Fitting a nanobody to a helical surface of a bacterial tetratricopeptide repeat protein

How does a binder cover greasy side chains while accommodating the charged ones beside them? The site on this target, a bacterial tetratricopeptide repeat protein, mixes aromatic and aliphatic residues, which benefit from burial, with acids and arginines, which are costly to take out of water.

Target sequence: MLEDSTARQPLSNKEKRDLDVEIGFLEGLTKRDPQYVEALQLLGDNYTKRDRFHDGLTVDEHLSRLLPEDSMVYYNLACSYSLTDRIDESITALIKAVHLGYDDSQWMDTDPDLNNVRTDPRYQRIRRQLEVKFSSH

Starting nanobody (VHH) sequence: EVQLVESGGRLVRTGGSLRLSCAASGSTSSINAYGWFRQAPGKEREVVALIIVRGGSTWHADFVKGRFTISRDNAKNTVYLQMNSLKPEDTAVYYCAALDRVSRRIYWGQGTQVTVSS

The predicted pose of the binder on its target:
């Protein structure tokens, strides 16, 4: 039996309540200022921590429109597509993240948010592209 | 680092008024937003009012609209909550919060107690 070393850890009731307070604050701010990138980034992170993956995806899609040249934005978008089982979109976003300069292959291989996409054959092609682009330099 | 220190909480009668202050210190130049929250005994912490530093846009929860007003003094790095027409259900610890753009953290004060007696 293979152990899943990248499984997500469950939240305590206290952690859920604390996250919900912070989400409320960030939802209020981003509703009043939909271009508030820093608040959107925290909101997306907190949605994902709270297992609200579809809400996290909505935020990451919005961020990709605000920051269309930001490699980390597309990496996070790939994670949100993976968490919502949208594998084709995850692969496309991950390709774009690598094209824009994402280079942390070790985290990419271990990030639990990419578990669903890591089994797709196209993931190995992306990994080879990343190794060629950033190897030894 | 940002430190927030709330003050002004005390015992007041129903119908009374009170002004809370939140003094921000430390690396405050990158704070983009402030909020007031409250937590009554046995209840969850809830948002009362928000202010975005750039532009000064504010929001108030429906349960305090017309009675509470958030404001900010730019020169003093201080955020206020003017509380009018106080009711016993406004009894709570009131917390100030700040969103720092650079660290991407929400900083919290330790709270100030407001008690509204009948």
């Amino acid at each position: 039996m293979l152990e899943d070393s990248t499984a997500r850890q469950p939240l305590s009731n206290k952690e859920k309540r604390d996250l919900d307070v912070e989400i409320g604050f960030l939802e209020g701010l981003t509703k009043r200022d939909p271009q508030y990138v820093e608040a959107l980034q925290l909101l997306g992170d907190n949605y994902t921590k709270r297992d609200r993956f579809h809400d996290g995806l909505t935020v990451d899609e919005h961020l990709s429109r605000l920051l269309p040249e930001d490699s980390m934005v597309y990496y996070n978008l790939a994670c949100s597509y993976s968490l919502t089982d949208r594998i084709d979109e995850s692969i496309t976003a991950l390709i774009k993240a690598v094209h824009l300069g994402y280079d942390d292959s070790q985290w990419m291989d271990t990030d639990p948010d990419l578990n669903n996409v890591r089994t797709d054959p196209r993931y190995q092609r992306i990994r080879r592209q990343l190794e060629v682009k950033f190897s030894s330099h | 680092e940002v430190q927030l220190v709330e003050s002004g909480g005390r015992l007041v009668r129903t119908g009374g008024s009170l002004r809370l202050s939140c003094a921000a210190s430390g690396s405050t130049s990158s704070i983009n937003a402030y909020g007031w929250f409250r937590q009554a005994p046995g209840k969850e912490r809830e948002v009362v009012a928000l202010i975005i530093v750039r532009g000064g846009s504010t929001w108030h929860a429906d349960f305090v609209k017309g009675r509470f007003t958030i404001s900010r003094d730019n020169a003093k790095n201080t955020v206020y909550l003017q509380m009018n027409s106080l009711k016993p259900e406004d009894t709570a610890v009131y917390y100030c919060a700040a969103l720092d753009r650079v660290s991407r953290r929400i900083y919290w004060g330790q709270g100030t107690q407001v008690t509204v007696s009948s």

Residues are numbered sequentially along each chain, not by an antibody scheme. Every structure and effect here comes from a computed model of the interface, and none is measured. Each step makes a substitution in the best design so far and is judged against it, and only improvements are carried forward.

Q: The binder's Y34, in the CDR1 loop, only grazes target F25. For binding, is Y34M an upgrade or a downgrade?

A: Neither; it is predicted to be a sideways move. Methionine grazes F25 too, which suggests that neither side chain contributes much directly. The starting design stays.

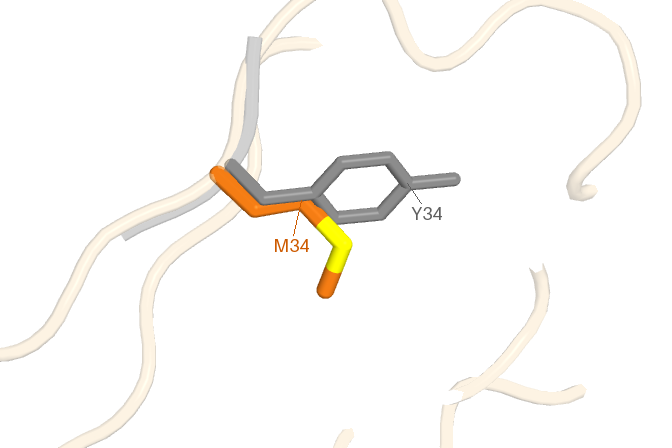
Y34M, with the old side chain gray and the new one orange; target residues are blue in the close-ups, but none is near enough to appear here. These views use one predicted model apiece and draw its polar contacts as dashes; the text counts only contacts that most of the models share.

Q: Binder N32, also in CDR1, lies against target Y36 and hydrogen-bonds to it. Would you expect N32S to destabilise the complex?

A: No, predicted stability stays about the same, and asparagine is retained. Serine keeps both interactions with Y36, so another small polar side chain seems able to do the job.

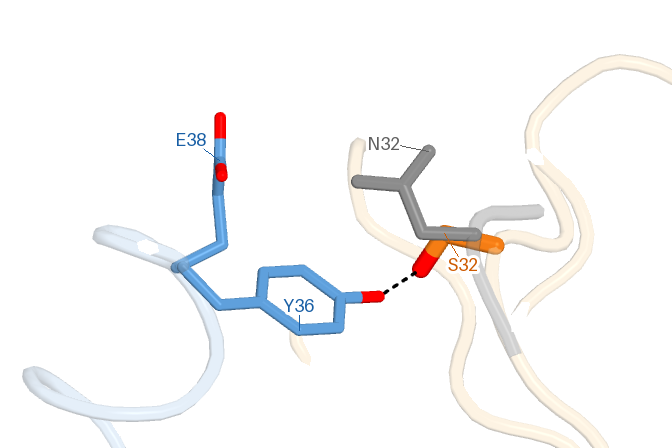
N32S beside target Y36 and E38.

Q: In CDR3, binder R101 rests against target E38. How does R101S look for binding?

A: Promising: predicted binding improves, and R101S joins the best design so far. Serine still meets E38, while binder A97 gains contact with target F25 and binder L99 loses target L26. Arginine makes no modelled salt bridge to E38, so a smaller residue may let the loop settle at little cost.

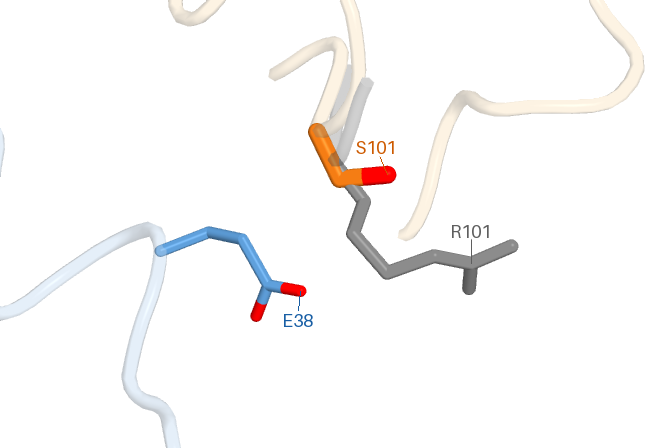
R101S next to target E38.

Q: Binder R104, in CDR3, touches and hydrogen-bonds to target Q41 and forms a salt bridge with target D45. How would R104L change engagement with the target?

A: It leaves predicted engagement about unchanged and is not adopted. Leucine gives up arginine's interactions and leans on target E38 instead. That packing may offset the lost polar bonds.

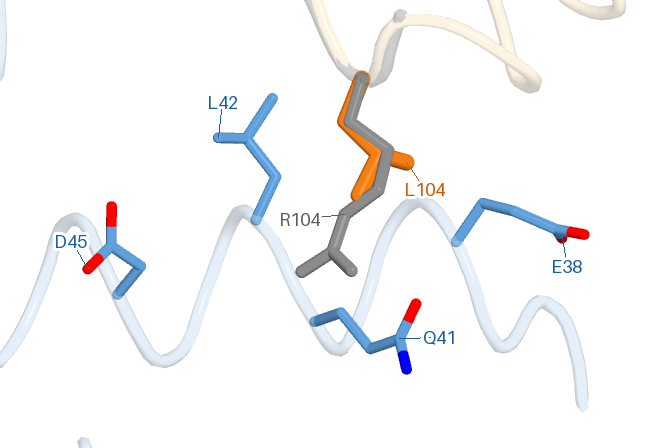
R104L among target E38, Q41, L42 and D45.

Q: Binder A33, in CDR1, sits against target L29. Briefly: A33T and binding?

A: It is predicted to impair binding severely. The binder can no longer be placed reliably on the target. Threonine's branched, partly polar side chain probably does not fit a hydrophobic spot that suits a methyl group.

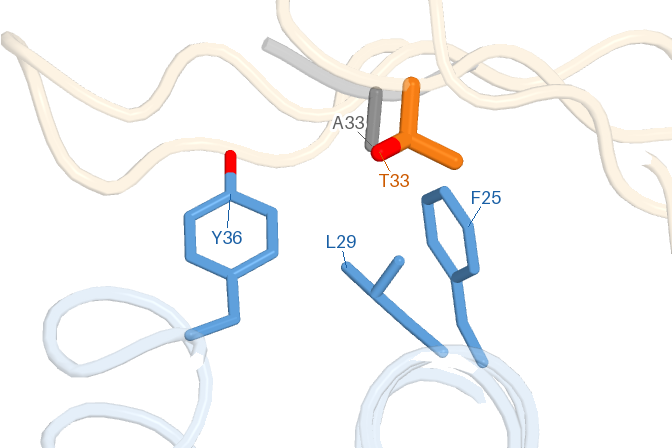
A33T with target F25, L29 and Y36.

Q: Binder R104 still reaches target Q41 and D45. Tell me plainly, does R104N help or harm binding?

A: It harms predicted binding. Asparagine loses those partners and merely brushes target E38 and L42. It seems too short for arginine's bonds and too polar to compensate by packing as leucine does.

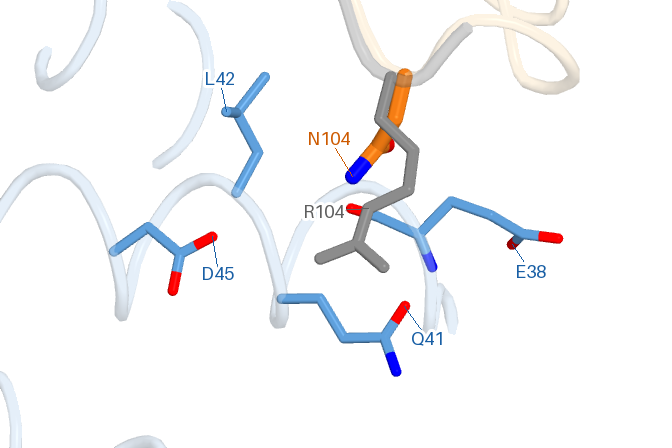
R104N with target E38, Q41, L42 and D45.

Q: Binder L99, in CDR3, nestles among target F25, L29, Y36 and A39. Is L99Q an upgrade or a downgrade for binding?

A: A large predicted downgrade, with no dependable bound arrangement to inspect. The likely cause is that glutamine's amide would have to shed water among largely nonpolar neighbours, which offer few hydrogen bonds in return.

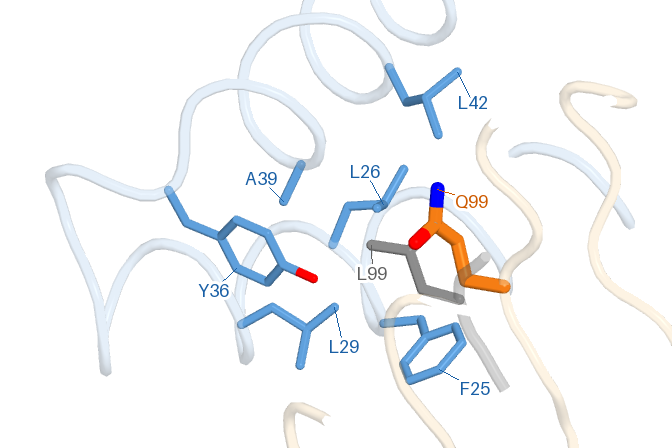
L99Q amid target F25, L26, L29, Y36, A39 and L42.

Q: Binder G35, at the end of CDR1, makes only glancing contact with target F25. Would you expect G35L to destabilise the complex?

A: Yes, the complex is predicted to be greatly destabilised, and no trustworthy placement emerges. Glycine's lack of a side chain may leave room for the F25 ring, which leucine would crowd.

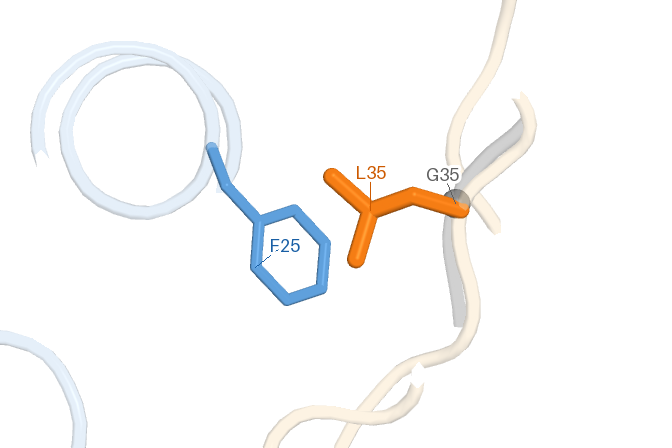
G35L near target F25, with the variant laid onto the earlier design's pose.

Q: Binder position 101 now holds serine, in contact with target E38. How does S101H look for binding?

A: Poor; predicted binding deteriorates. Histidine also meets E38, so the contacts do not explain the drop. Since serine outperforms both arginine and histidine, small size may be what matters.

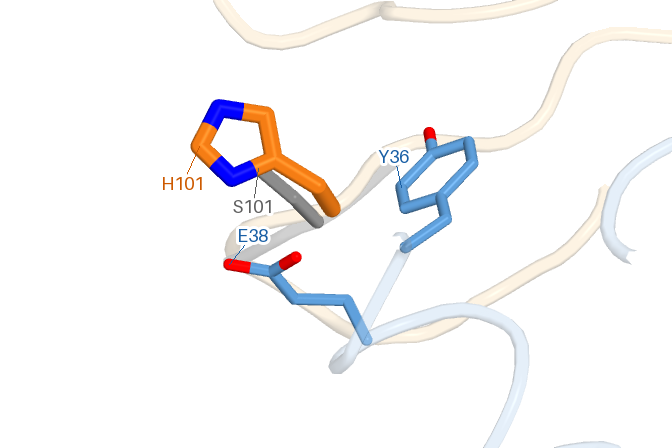
S101H beside target Y36 and E38.

Q: With binder R104 bonded to target Q41 and D45, how would R104S change engagement?

A: It weakens modelled engagement. Serine loses both partners and only skims target L42. Elsewhere, binder I52 meets target Y36, and binder S57 and the T58 backbone hydrogen-bond to target R32. These gains apparently cannot make up for so short a side chain at 104.

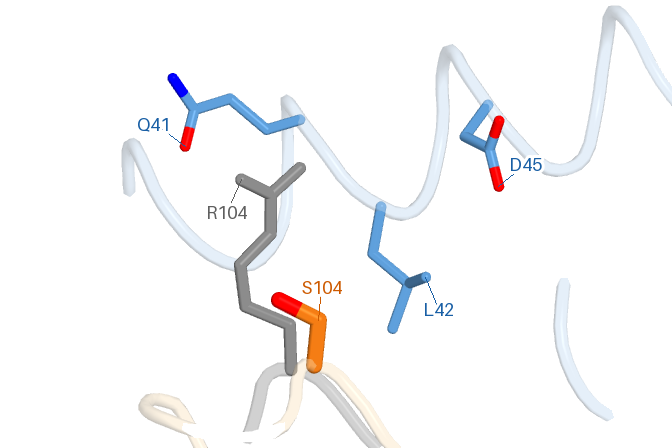
R104S with target Q41, L42 and D45.

Q: Binder A98, in CDR3, scarcely reaches target F25. Briefly: A98Y and binding?

A: It impairs predicted binding. Tyrosine makes no more of F25 than alanine does. The binder's T58 backbone gains a hydrogen bond to target R32, but binder A97 loses F25 and binder I106 loses target L42. The bulky ring may be displacing its CDR3 neighbours.

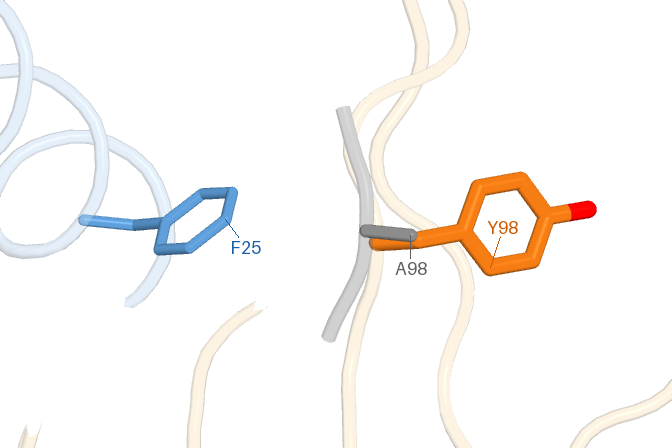
A98Y near target F25.

Q: Binder I106, in CDR3, lies across target E22, F25, L26 and L42. Plainly, does I106L help or harm?

A: It harms binding in the prediction. Leucine keeps E22 and F25 but loses L26 and L42, and binder A97 parts from F25. The two side chains are isomers, so the position of the branch probably decides the fit.

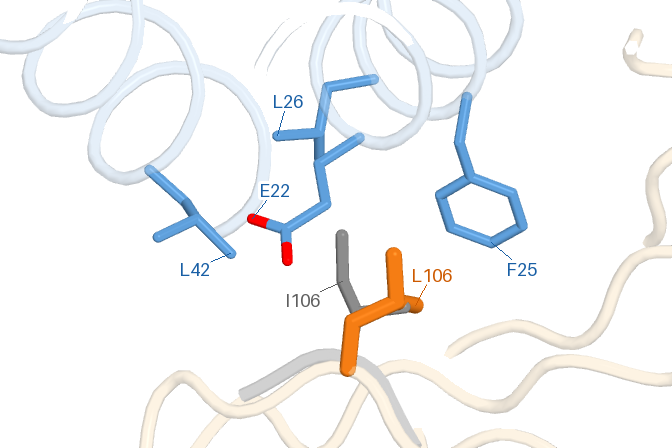
I106L against target E22, F25, L26 and L42.

Q: The methyl group of binder A33 meets target L29. Is A33K an upgrade or a downgrade for binding?

A: A steep predicted downgrade, leaving the binder's position uncertain. Lysine is long and charged, and together with the threonine result this suggests a tight spot with little tolerance for added bulk or polarity.

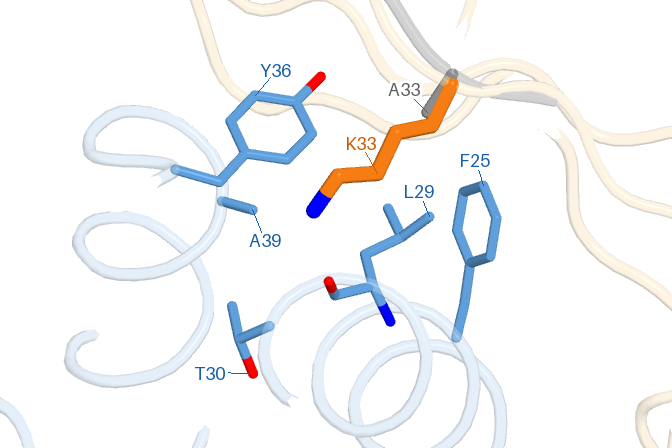
A33K laid onto the earlier design's pose, with target F25, L29, T30, Y36 and A39.

Q: In the best design so far, binder N32 touches target Y36 without its earlier hydrogen bond. Would you expect N32H to destabilise the complex?

A: Yes, the modelled complex is less stable. Histidine touches and hydrogen-bonds to Y36, the binder's T58 backbone bonds to target R32, and binder L99 regains target L26. However, binder I52 loses R32 and binder A97 loses target F25. A ring larger than asparagine or serine may shift the fit enough to outweigh the new bonds.

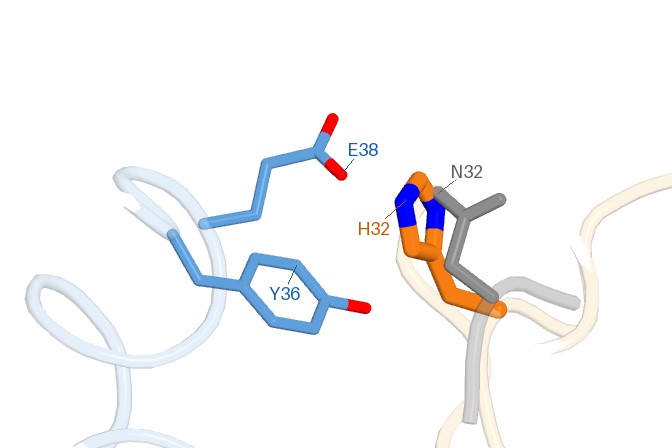
N32H alongside target Y36 and E38.

Q: Binder G35 lies just within reach of target F25. How does G35V look for binding?

A: Very poor; predicted binding deteriorates sharply, and the model settles on no convincing complex. Valine is smaller than leucine yet also fails, which supports the idea that F25 needs this space left open.

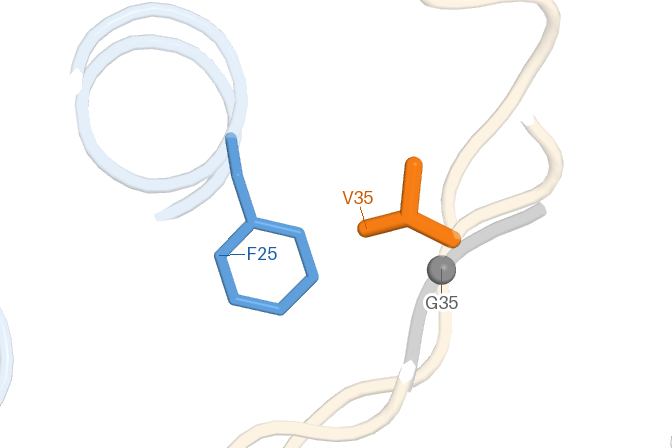
G35V next to target F25.

Q: Consider again binder R104 and its bonds to target Q41 and D45. How would R104H change engagement?

A: It is predicted to weaken engagement. Histidine makes only faint contact with target Q41 and L42. Binder L99 regains target L26, while binder I52 loses target R32. Like asparagine and serine, histidine seems to supply neither arginine's reach nor leucine's packing.

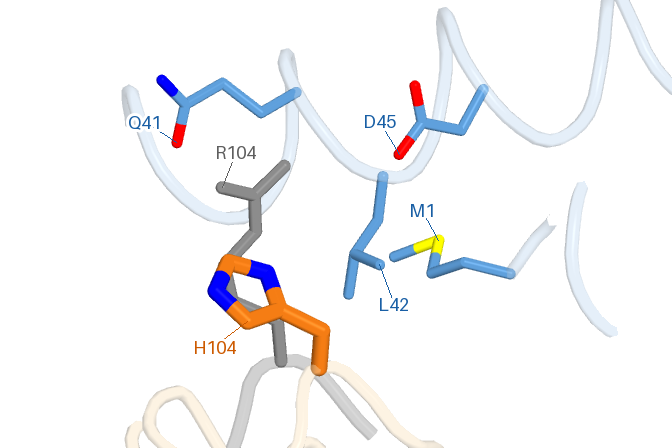
R104H with target M1, Q41, L42 and D45.

Q: Binder G55, in CDR2, has no consistent contact with the target. Briefly: G55S and binding?

A: It improves predicted binding and is carried forward alongside R101S. Serine has no lasting target contact either, so the contacts offer no explanation. It might restrain the loop, since glycine is unusually flexible.

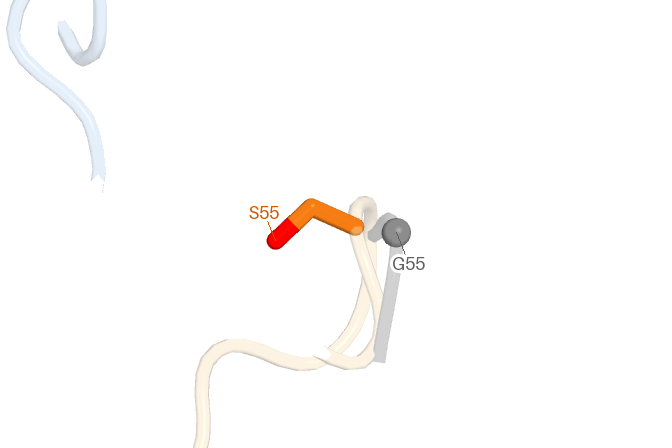
G55S, with no target residue close enough to be drawn.

Q: Binder L99 contacts target F25, L29, Y36 and A39. Tell me plainly, does L99F help or harm binding?

A: It helps predicted binding and is kept. Phenylalanine retains those neighbours and adds target L26, E38 and L42. Binder I52 also comes against target Y36, and binder S101 hydrogen-bonds to that tyrosine. The ring probably fills this hydrophobic hollow more fully than leucine, without glutamine's polar penalty.

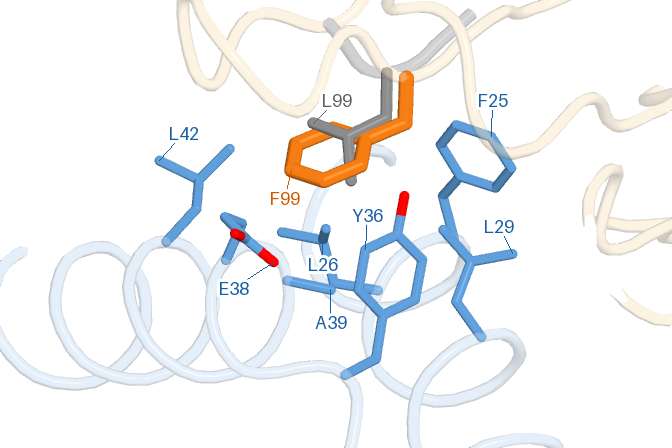
L99F among target F25, L26, L29, Y36, E38, A39 and L42.

The best design overall combines G55S, L99F and R101S. It is predicted to bind far better than the starting design, though confidence in its modelled interface is only moderate.

Final sequence: EVQLVESGGRLVRTGGSLRLSCAASGSTSSINAYGWFRQAPGKEREVVALIIVRSGSTWHADFVKGRFTISRDNAKNTVYLQMNSLKPEDTAVYYCAAFDSVSRRIYWGQGTQVTVSS

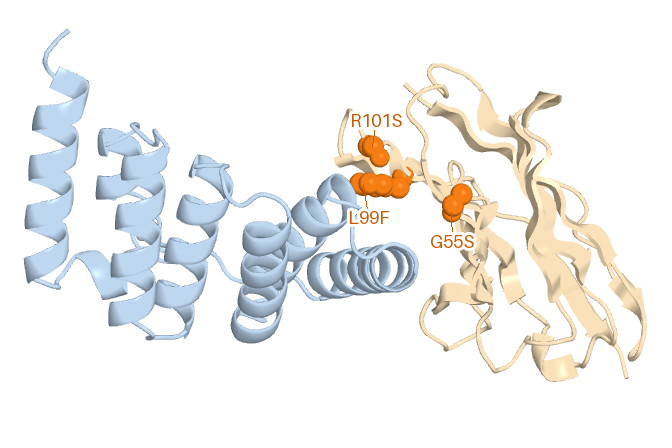
The whole final complex, with the target pale blue, the binder pale orange and the side chains that differ from the start as orange spheres.

The predictions favor a binder that closely covers the target's hydrophobic patch around F25, L26, L29 and L42. Phenylalanine at binder position 99 and isoleucine at 106 carry this contact, supported by binder A33, L50, I52 and A97. The binder's framework residues F37, R45 and W108 cover target V21. Among the polar contacts, binder S57 and T58 hydrogen-bond to target R32, and binder R54 pairs with target D33, although no step tests these positions.

Around that core, the predictions prefer small polar residues: serine at binder positions 55 and 101, and asparagine or serine at 32. Position 104 accepts arginine, which reaches target Q41, or leucine, which lies against target E38. The salt bridge to target D45 appears dispensable and is not among the final contacts. The substitutions to avoid are asparagine, serine or histidine at 104, histidine at 32 or 101, tyrosine at 98 and leucine at 106. Above all, the predictions favor keeping binder A33 and G35 small and position 99 nonpolar.